Client: The target is an arrestin-like N-terminal domain-containing protein from Planctomycetota.

Target sequence: MDPLISIQPSEPAAVYRPGDRFECEYQIDAVEATEVQAVEASLLWYTEGKGEDDMGVHFFQRRTSYDAEDHDLRALHRFKTDMPRSPLSYDGLLFRIRWCVRVRVFLRRGRSLVAEQPIQLGPRLTHLNPEPAATAESTGA

Starting minibinder: SPFEEDLAELLEMVANMDDEGLDELIDIIENPMDDLDDEDSAEQISLLRRLIREIQEIQEERRRRRR

The two are predicted to dock like this:
Amino acid sequence: MDPLISIQPSEPAAVYRPGDRFECEYQIDAVEATEVQAVEASLLWYTEGKGEDDMGVHFFQRRTSYDAEDHDLRALHRFKTDMPRSPLSYDGLLFRIRWCVRVRVFLRRGRSLVAEQPIQLGPRLTHLNPEPAATAESTGA
Amino acid sequence: SPFEEDLAELLEMVANMDDEGLDELIDIIENPMDDLDDEDSAEQISLLRRLIREIQEIQEERRRRRR
């Protein structure tokens, strides 16, 4: 049976904004502790659509049994990071930009498994810009 | 066109973005356009180029305000 990877952002339905604290827990089950060699957790974005995909990693953490501080890589683990300014999530026909937490578990004998939990990064509400009409009038044309 | 409704939504989104976000979005859009060379992509490419122009106009207007 393959491991079961659980990923739970603290606010799973929220649209995150630039600068928000992002907190996430993850856990690995249905696998013996000795089978798990490493766990990588990422907060990342990627594009979908026609053409070559693009990707960026905002947060990355790799944990191994080599680290004396981690007695069981499967146990509930939490990470925190601040959401970046960009790129914003977008789901359209011209292109898509998607954000997710990705957890990859490396097992013995070269096996690995990946789970992803989507999240949304939206625009700032209060600090983006003044209304465009007011900006145009200030030029004094 | 369903792409034009998408463009209208994108124009609203970019109006609220800072300059660093706009720069990054241009890069994101431009990278895949090199791979879009079939006939089905012509409208997409045209609208993406228009979006880039609109973004650049926003950035130029912001530069004029700061002077």

Consultant: Every structure and binding outcome here is a computed prediction, not a measurement.

Client: What does Pro2Asn/Leu47Phe do to the binder?

Consultant: It is predicted to be harmful, so the starting design remains the baseline. Pro2 rests against target Leu93 and Leu47 grazes target Leu94. Neither new residue keeps a steady contact, and the binder sits differently.

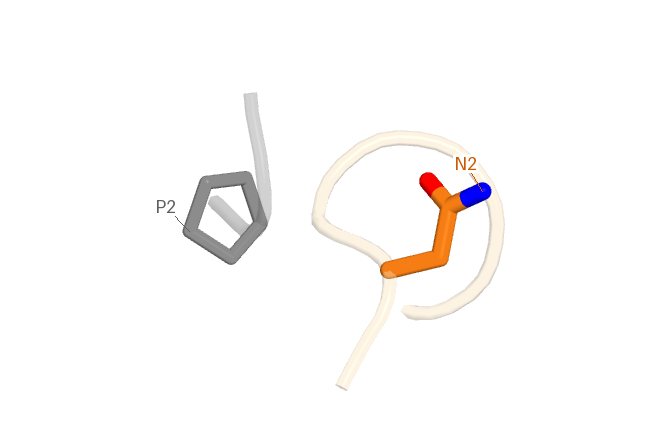
Pro2Asn, with the old binder overlaid on the new pose, the old side chain gray and the new orange; target residues, otherwise blue, are too distant to appear. These views use one predicted model apiece and draw its polar contacts as dashes; the description keeps to bonds found in a majority of the models.

Client: And Asp40Glu/Ser41Asp?

Consultant: This mutant is predicted to be very helpful and becomes the baseline. Asp40 has no steady partner and Ser41 only brushes target Lys50, whereas both new residues form salt bridges with that lysine. Longer reach at 40 and added negative charge at 41 probably explain the gain.

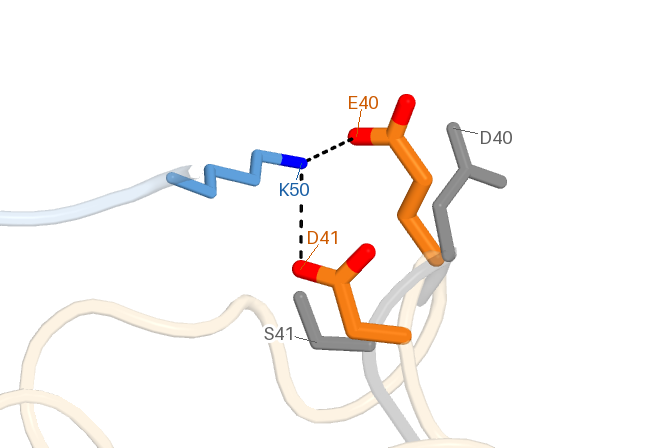
Asp40Glu/Ser41Asp beside target Lys50.

Client: What about Asp18Lys/Ile29Phe?

Consultant: The pair is predicted to be very harmful, leaving no reliable pose. Asp18 pairs with target Arg85, which lysine would likely repel. Phenylalanine may also crowd target Phe95, where Ile29 fits.

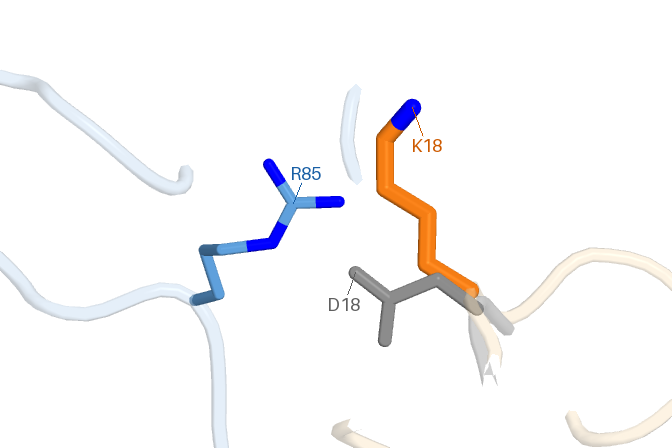
Asp18Lys overlaid on the earlier pose, with target Arg85.

Client: How does Leu10Ala/Met17Pro/Leu51Phe fare?

Consultant: It is predicted to be very harmful, and the binder cannot be placed confidently. Leu10 nestles against target Tyr90, Leu94 and Phe95, so alanine probably leaves a hollow. Met17 and Leu51 make little or no target contact, but replacing them could disturb the binder's fold.

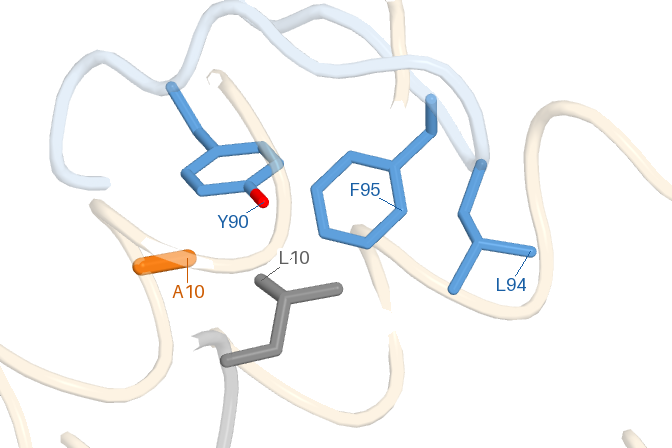
Leu10Ala overlaid on the earlier pose, with target Tyr90, Leu94 and Phe95.

Client: And Met13Ala/Glu24Arg/Glu40Gln?

Consultant: That is predicted to be harmful. Ala13 keeps target Leu88, adding a backbone hydrogen bond, but loses Tyr90. Arg24 gives up target Ser86 and Pro87, and Gln40 loses the bridge to target Lys50. In the shifted pose, binder Asn16 gains hydrogen bonds, apparently too little compensation.

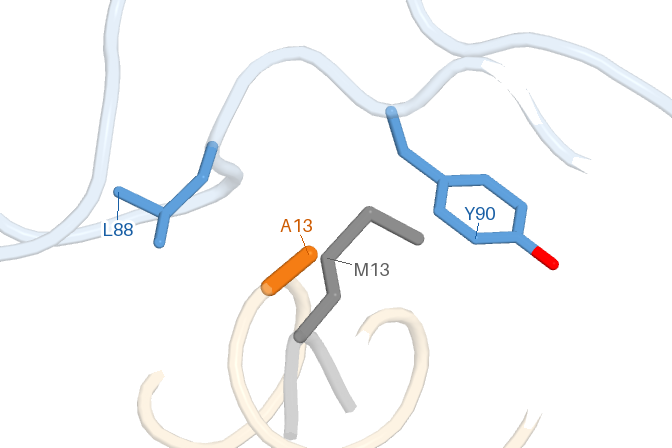
Met13Ala with target Leu88 and Tyr90, the old binder overlaid on the new pose.

Client: What does Phe3Tyr/Glu9Arg do?

Consultant: It is predicted to be harmless but no improvement, so the baseline stays. Tyrosine's ring covers target Leu93 and Leu94 as phenylalanine's does. Arg9 lies more fully against target Tyr90 and hydrogen-bonds to the Asp91 backbone, without evident net benefit.

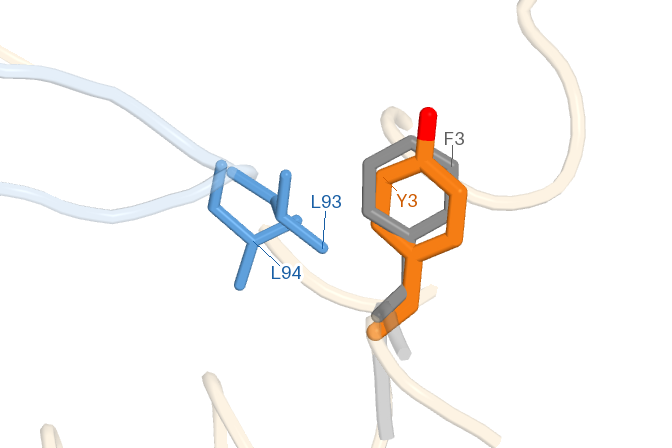
Phe3Tyr with target Leu93 and Leu94.

Client: How about Leu36His/Asp41Arg/Gln44Ile?

Consultant: These are predicted to be very harmful, with no dependable pose. Leu36 and Asp41 both touch target Lys50, and arginine would turn attraction into repulsion. Isoleucine also lacks the amide with which Gln44 can hydrogen-bond to the backbone of target Leu94.

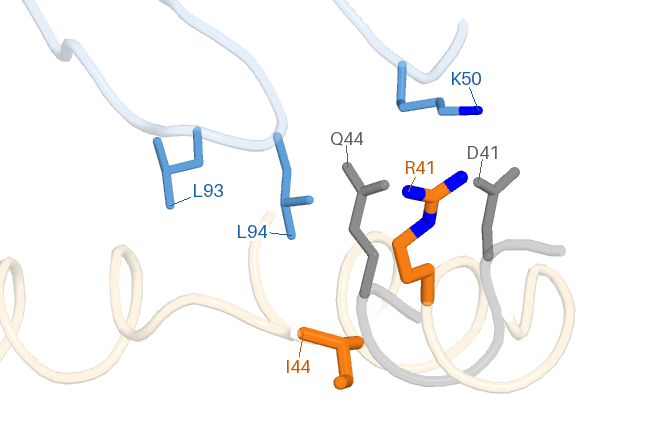
Asp41Arg/Gln44Ile with target Lys50, Leu93 and Leu94.

Client: And Leu7Tyr/Glu9Arg/Pro32Val/Asp35Asn?

Consultant: This set is predicted to be helpful and is carried forward. Tyr7 settles against target Leu94, Arg9 hydrogen-bonds to target Tyr90, and Val32 reaches target Phe95. Asn35 removes a negative charge beside target Glu52, keeps the hydrogen bond to its backbone and adds one to that of Lys50. Less repulsion and better nonpolar coverage may both contribute.

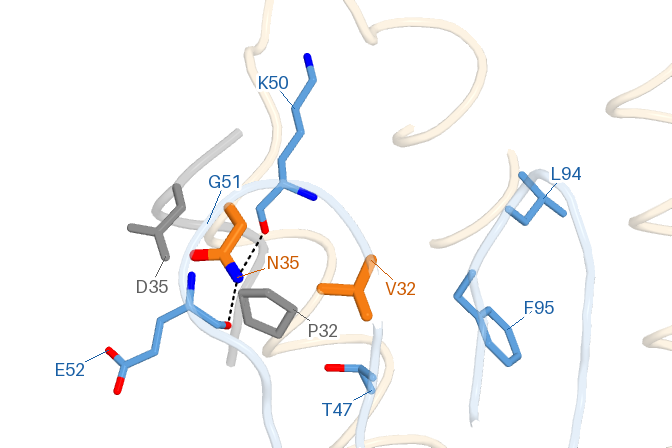
Pro32Val/Asp35Asn with target residues including Lys50, Glu52 and Phe95.

Client: What happens with Asp6Phe/Asn35Ala?

Consultant: The mutant is predicted to be very harmful, and its placement is uncertain. Asp6 hydrogen-bonds to target Tyr90 and the backbone of Leu93 and Leu94, while Asn35 holds the target's Lys50 loop. Neither new side chain can make such bonds.

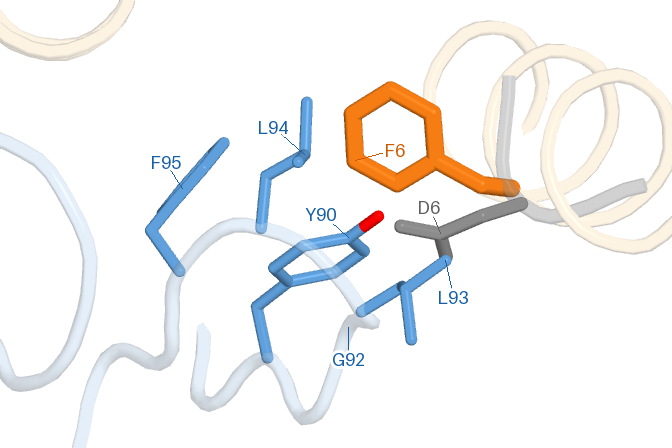
Asp6Phe with target Tyr90 and Gly92 through Phe95.

Client: And Glu20Asp/Ile29Val/Gln44Lys?

Consultant: They are predicted to be harmless, though they are not kept. Asp20 loses only a glancing contact with target Arg85, and Val29 still meets target Phe95. Lys44 stays against target Leu94 without the backbone hydrogen bond, suggesting that bond is dispensable.

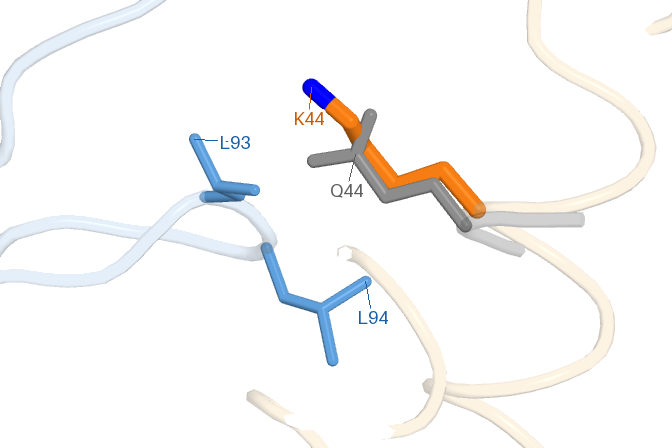
Gln44Lys with target Leu93 and Leu94.

Client: What of Glu20Val/Asn31Ser/Leu36Lys/Glu40Leu?

Consultant: This combination is predicted to be very harmful. Leu40 forfeits the salt bridge to target Lys50 while Lys36 puts a positive charge against it, a plausible cause. Val20 still skims target Arg85 and Ser31 hydrogen-bonds to target Asp54, but the pose shifts, and binder Tyr7 and Leu10 lose target Leu94.

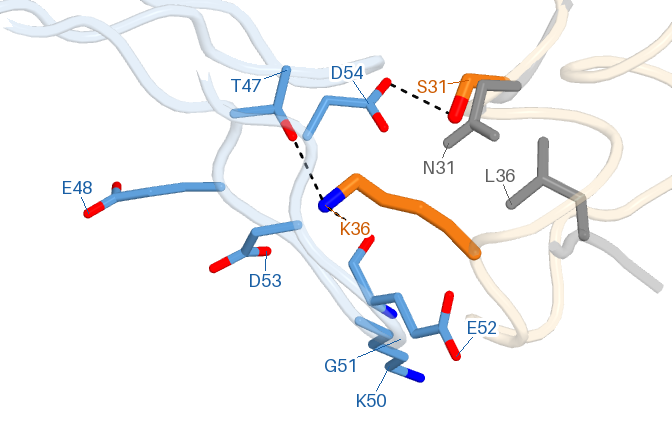
Asn31Ser/Leu36Lys near target Lys50, Glu52 and Asp54, the old binder overlaid on the new pose.

Client: How does Asp6Phe/Asp19Gln/Glu20Gln do?

Consultant: It is predicted to be very harmful, and no trustworthy pose emerges. Asp19 and Glu20 hardly engage the target, so suspicion falls again on losing Asp6's hydrogen bonds, although that replacement is not isolated.

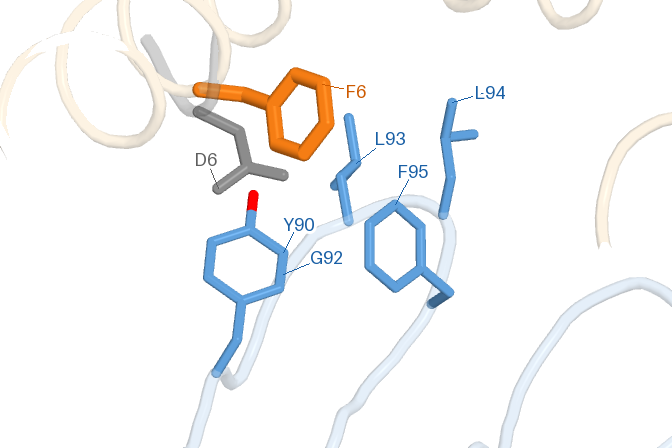
Asp6Phe beside target Tyr90, Leu93 and Leu94.

Client: And Leu10Arg/Ile29Val/Asn31Ser/Leu48Val?

Consultant: These are predicted to be very harmful, leaving the pose unresolved. Arginine would push a charge among target Tyr90, Leu94 and Phe95, and the valines would trim side chains touching the same patch. Ser31 alters the contact with target Asp54. Arg10 seems the likeliest cause.

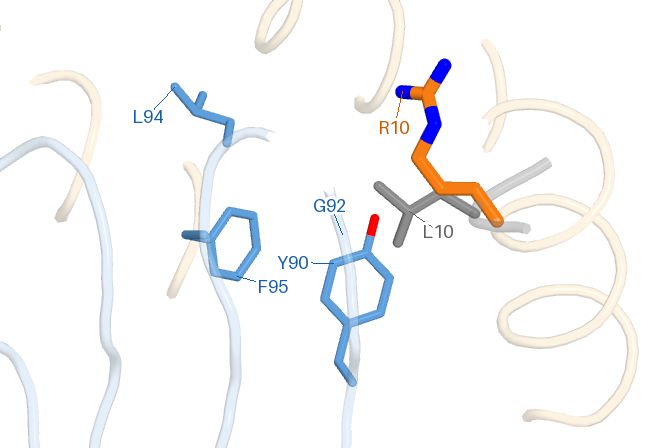
Leu10Arg with target Tyr90, Gly92, Leu94 and Phe95.

Client: What about Asp18Val/Glu24Phe/Leu47Tyr?

Consultant: The mutant is predicted to be very harmful. Phe24 finds target Trp45 and Pro87 but sacrifices the hydrogen bond to Ser86. Val18 cannot form a salt bridge with target Arg85, Tyr47 leaves target Leu94, and binder Asp6 loses contacts with target Tyr90 and Gly92. The new packing apparently cannot cover these losses.

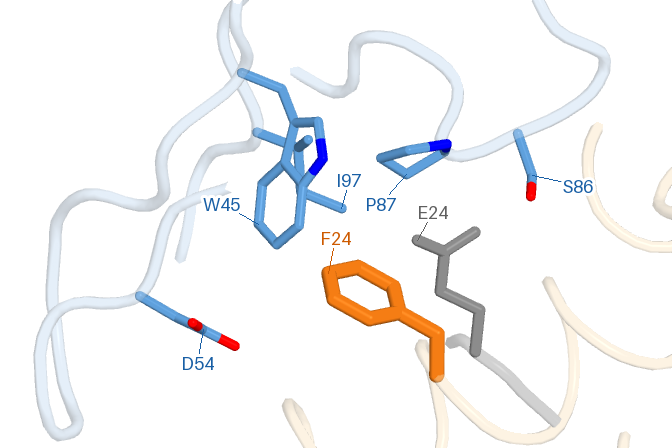
Glu24Phe with target Trp45, Asp54, Ser86, Pro87 and Ile97.

Client: And Met17Leu/Gly21Ala/Asn31Val?

Consultant: Together they are predicted to be helpful, giving a new baseline. Leu17 reaches target Leu88, where methionine has no steady contact, probably burying more nonpolar surface. Ala21 still grazes target Ser86 and may stabilize its own helix, while Val31 keeps the contact with target Asp54.

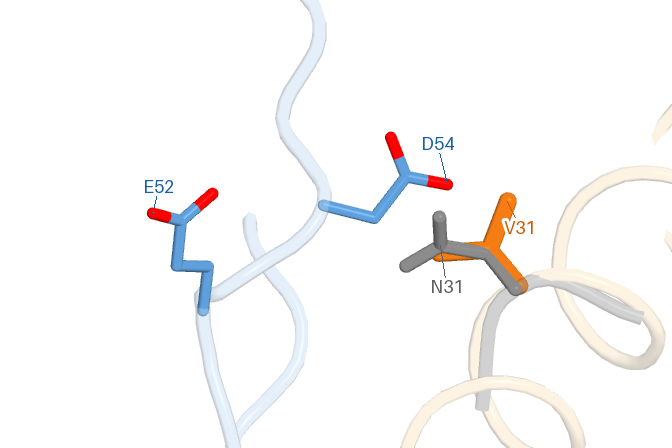
Asn31Val with target Glu52 and Asp54.

Client: What does Phe3Glu/Leu17Phe/Asp41Asn/Leu48Tyr do?

Consultant: It is predicted to be very harmful. Phe17 retains target Leu88, but Glu3 loses target Leu94, and Asn41 trades the salt bridge with target Lys50 for a hydrogen bond. Tyr48 bonds to the target's Leu94 backbone, yet it and Val32 both lose target Phe95. Poorer nonpolar coverage and charge pairing probably share the blame.

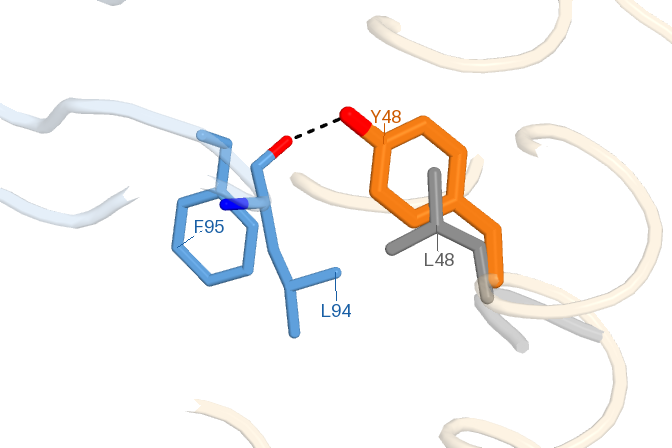
Leu48Tyr with target Leu94 and Phe95.

Client: Which design is best overall?

Consultant: The one carrying Leu7Tyr/Glu9Arg/Met17Leu/Gly21Ala/Asn31Val/Pro32Val/Asp35Asn/Asp40Glu/Ser41Asp. It is predicted to be far better than the start, with a confidently modelled interface.

Final sequence: SPFEEDYARLLEMVANLDDEALDELIDIIEVVMDNLDDEEDAEQISLLRRLIREIQEIQEERRRRRR

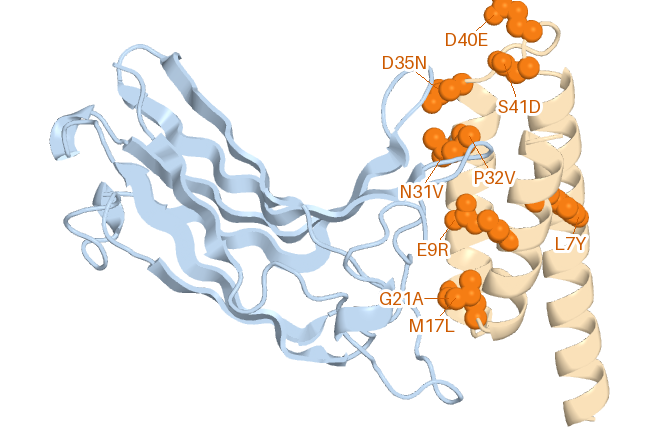
The final complex, with the target pale blue, the binder pale orange and the replaced side chains as orange spheres.

Client: So what does this target want from a binder?

Consultant: The predictions favor nonpolar coverage of target Leu88, Tyr90, Leu93, Leu94 and Phe95. The binder supplies it with aromatic rings at 3 and 7, methionine at 13, leucines at 10, 17, 25, 47 and 48, and branched side chains at 29 and 32.

Around that patch, they favor aspartate at binder position 6 and neutral asparagine at 35 for backbone hydrogen bonds, acids at 40 and 41 for target Lys50, and acids at 18 and 24 for target Arg85 and Ser86.

They disfavor positive charges facing target Lys50 or Arg85, a bulky ring at binder position 6, and shrinking or charging binder Leu10. Because the replacements come in groups, each single-position preference remains an inference.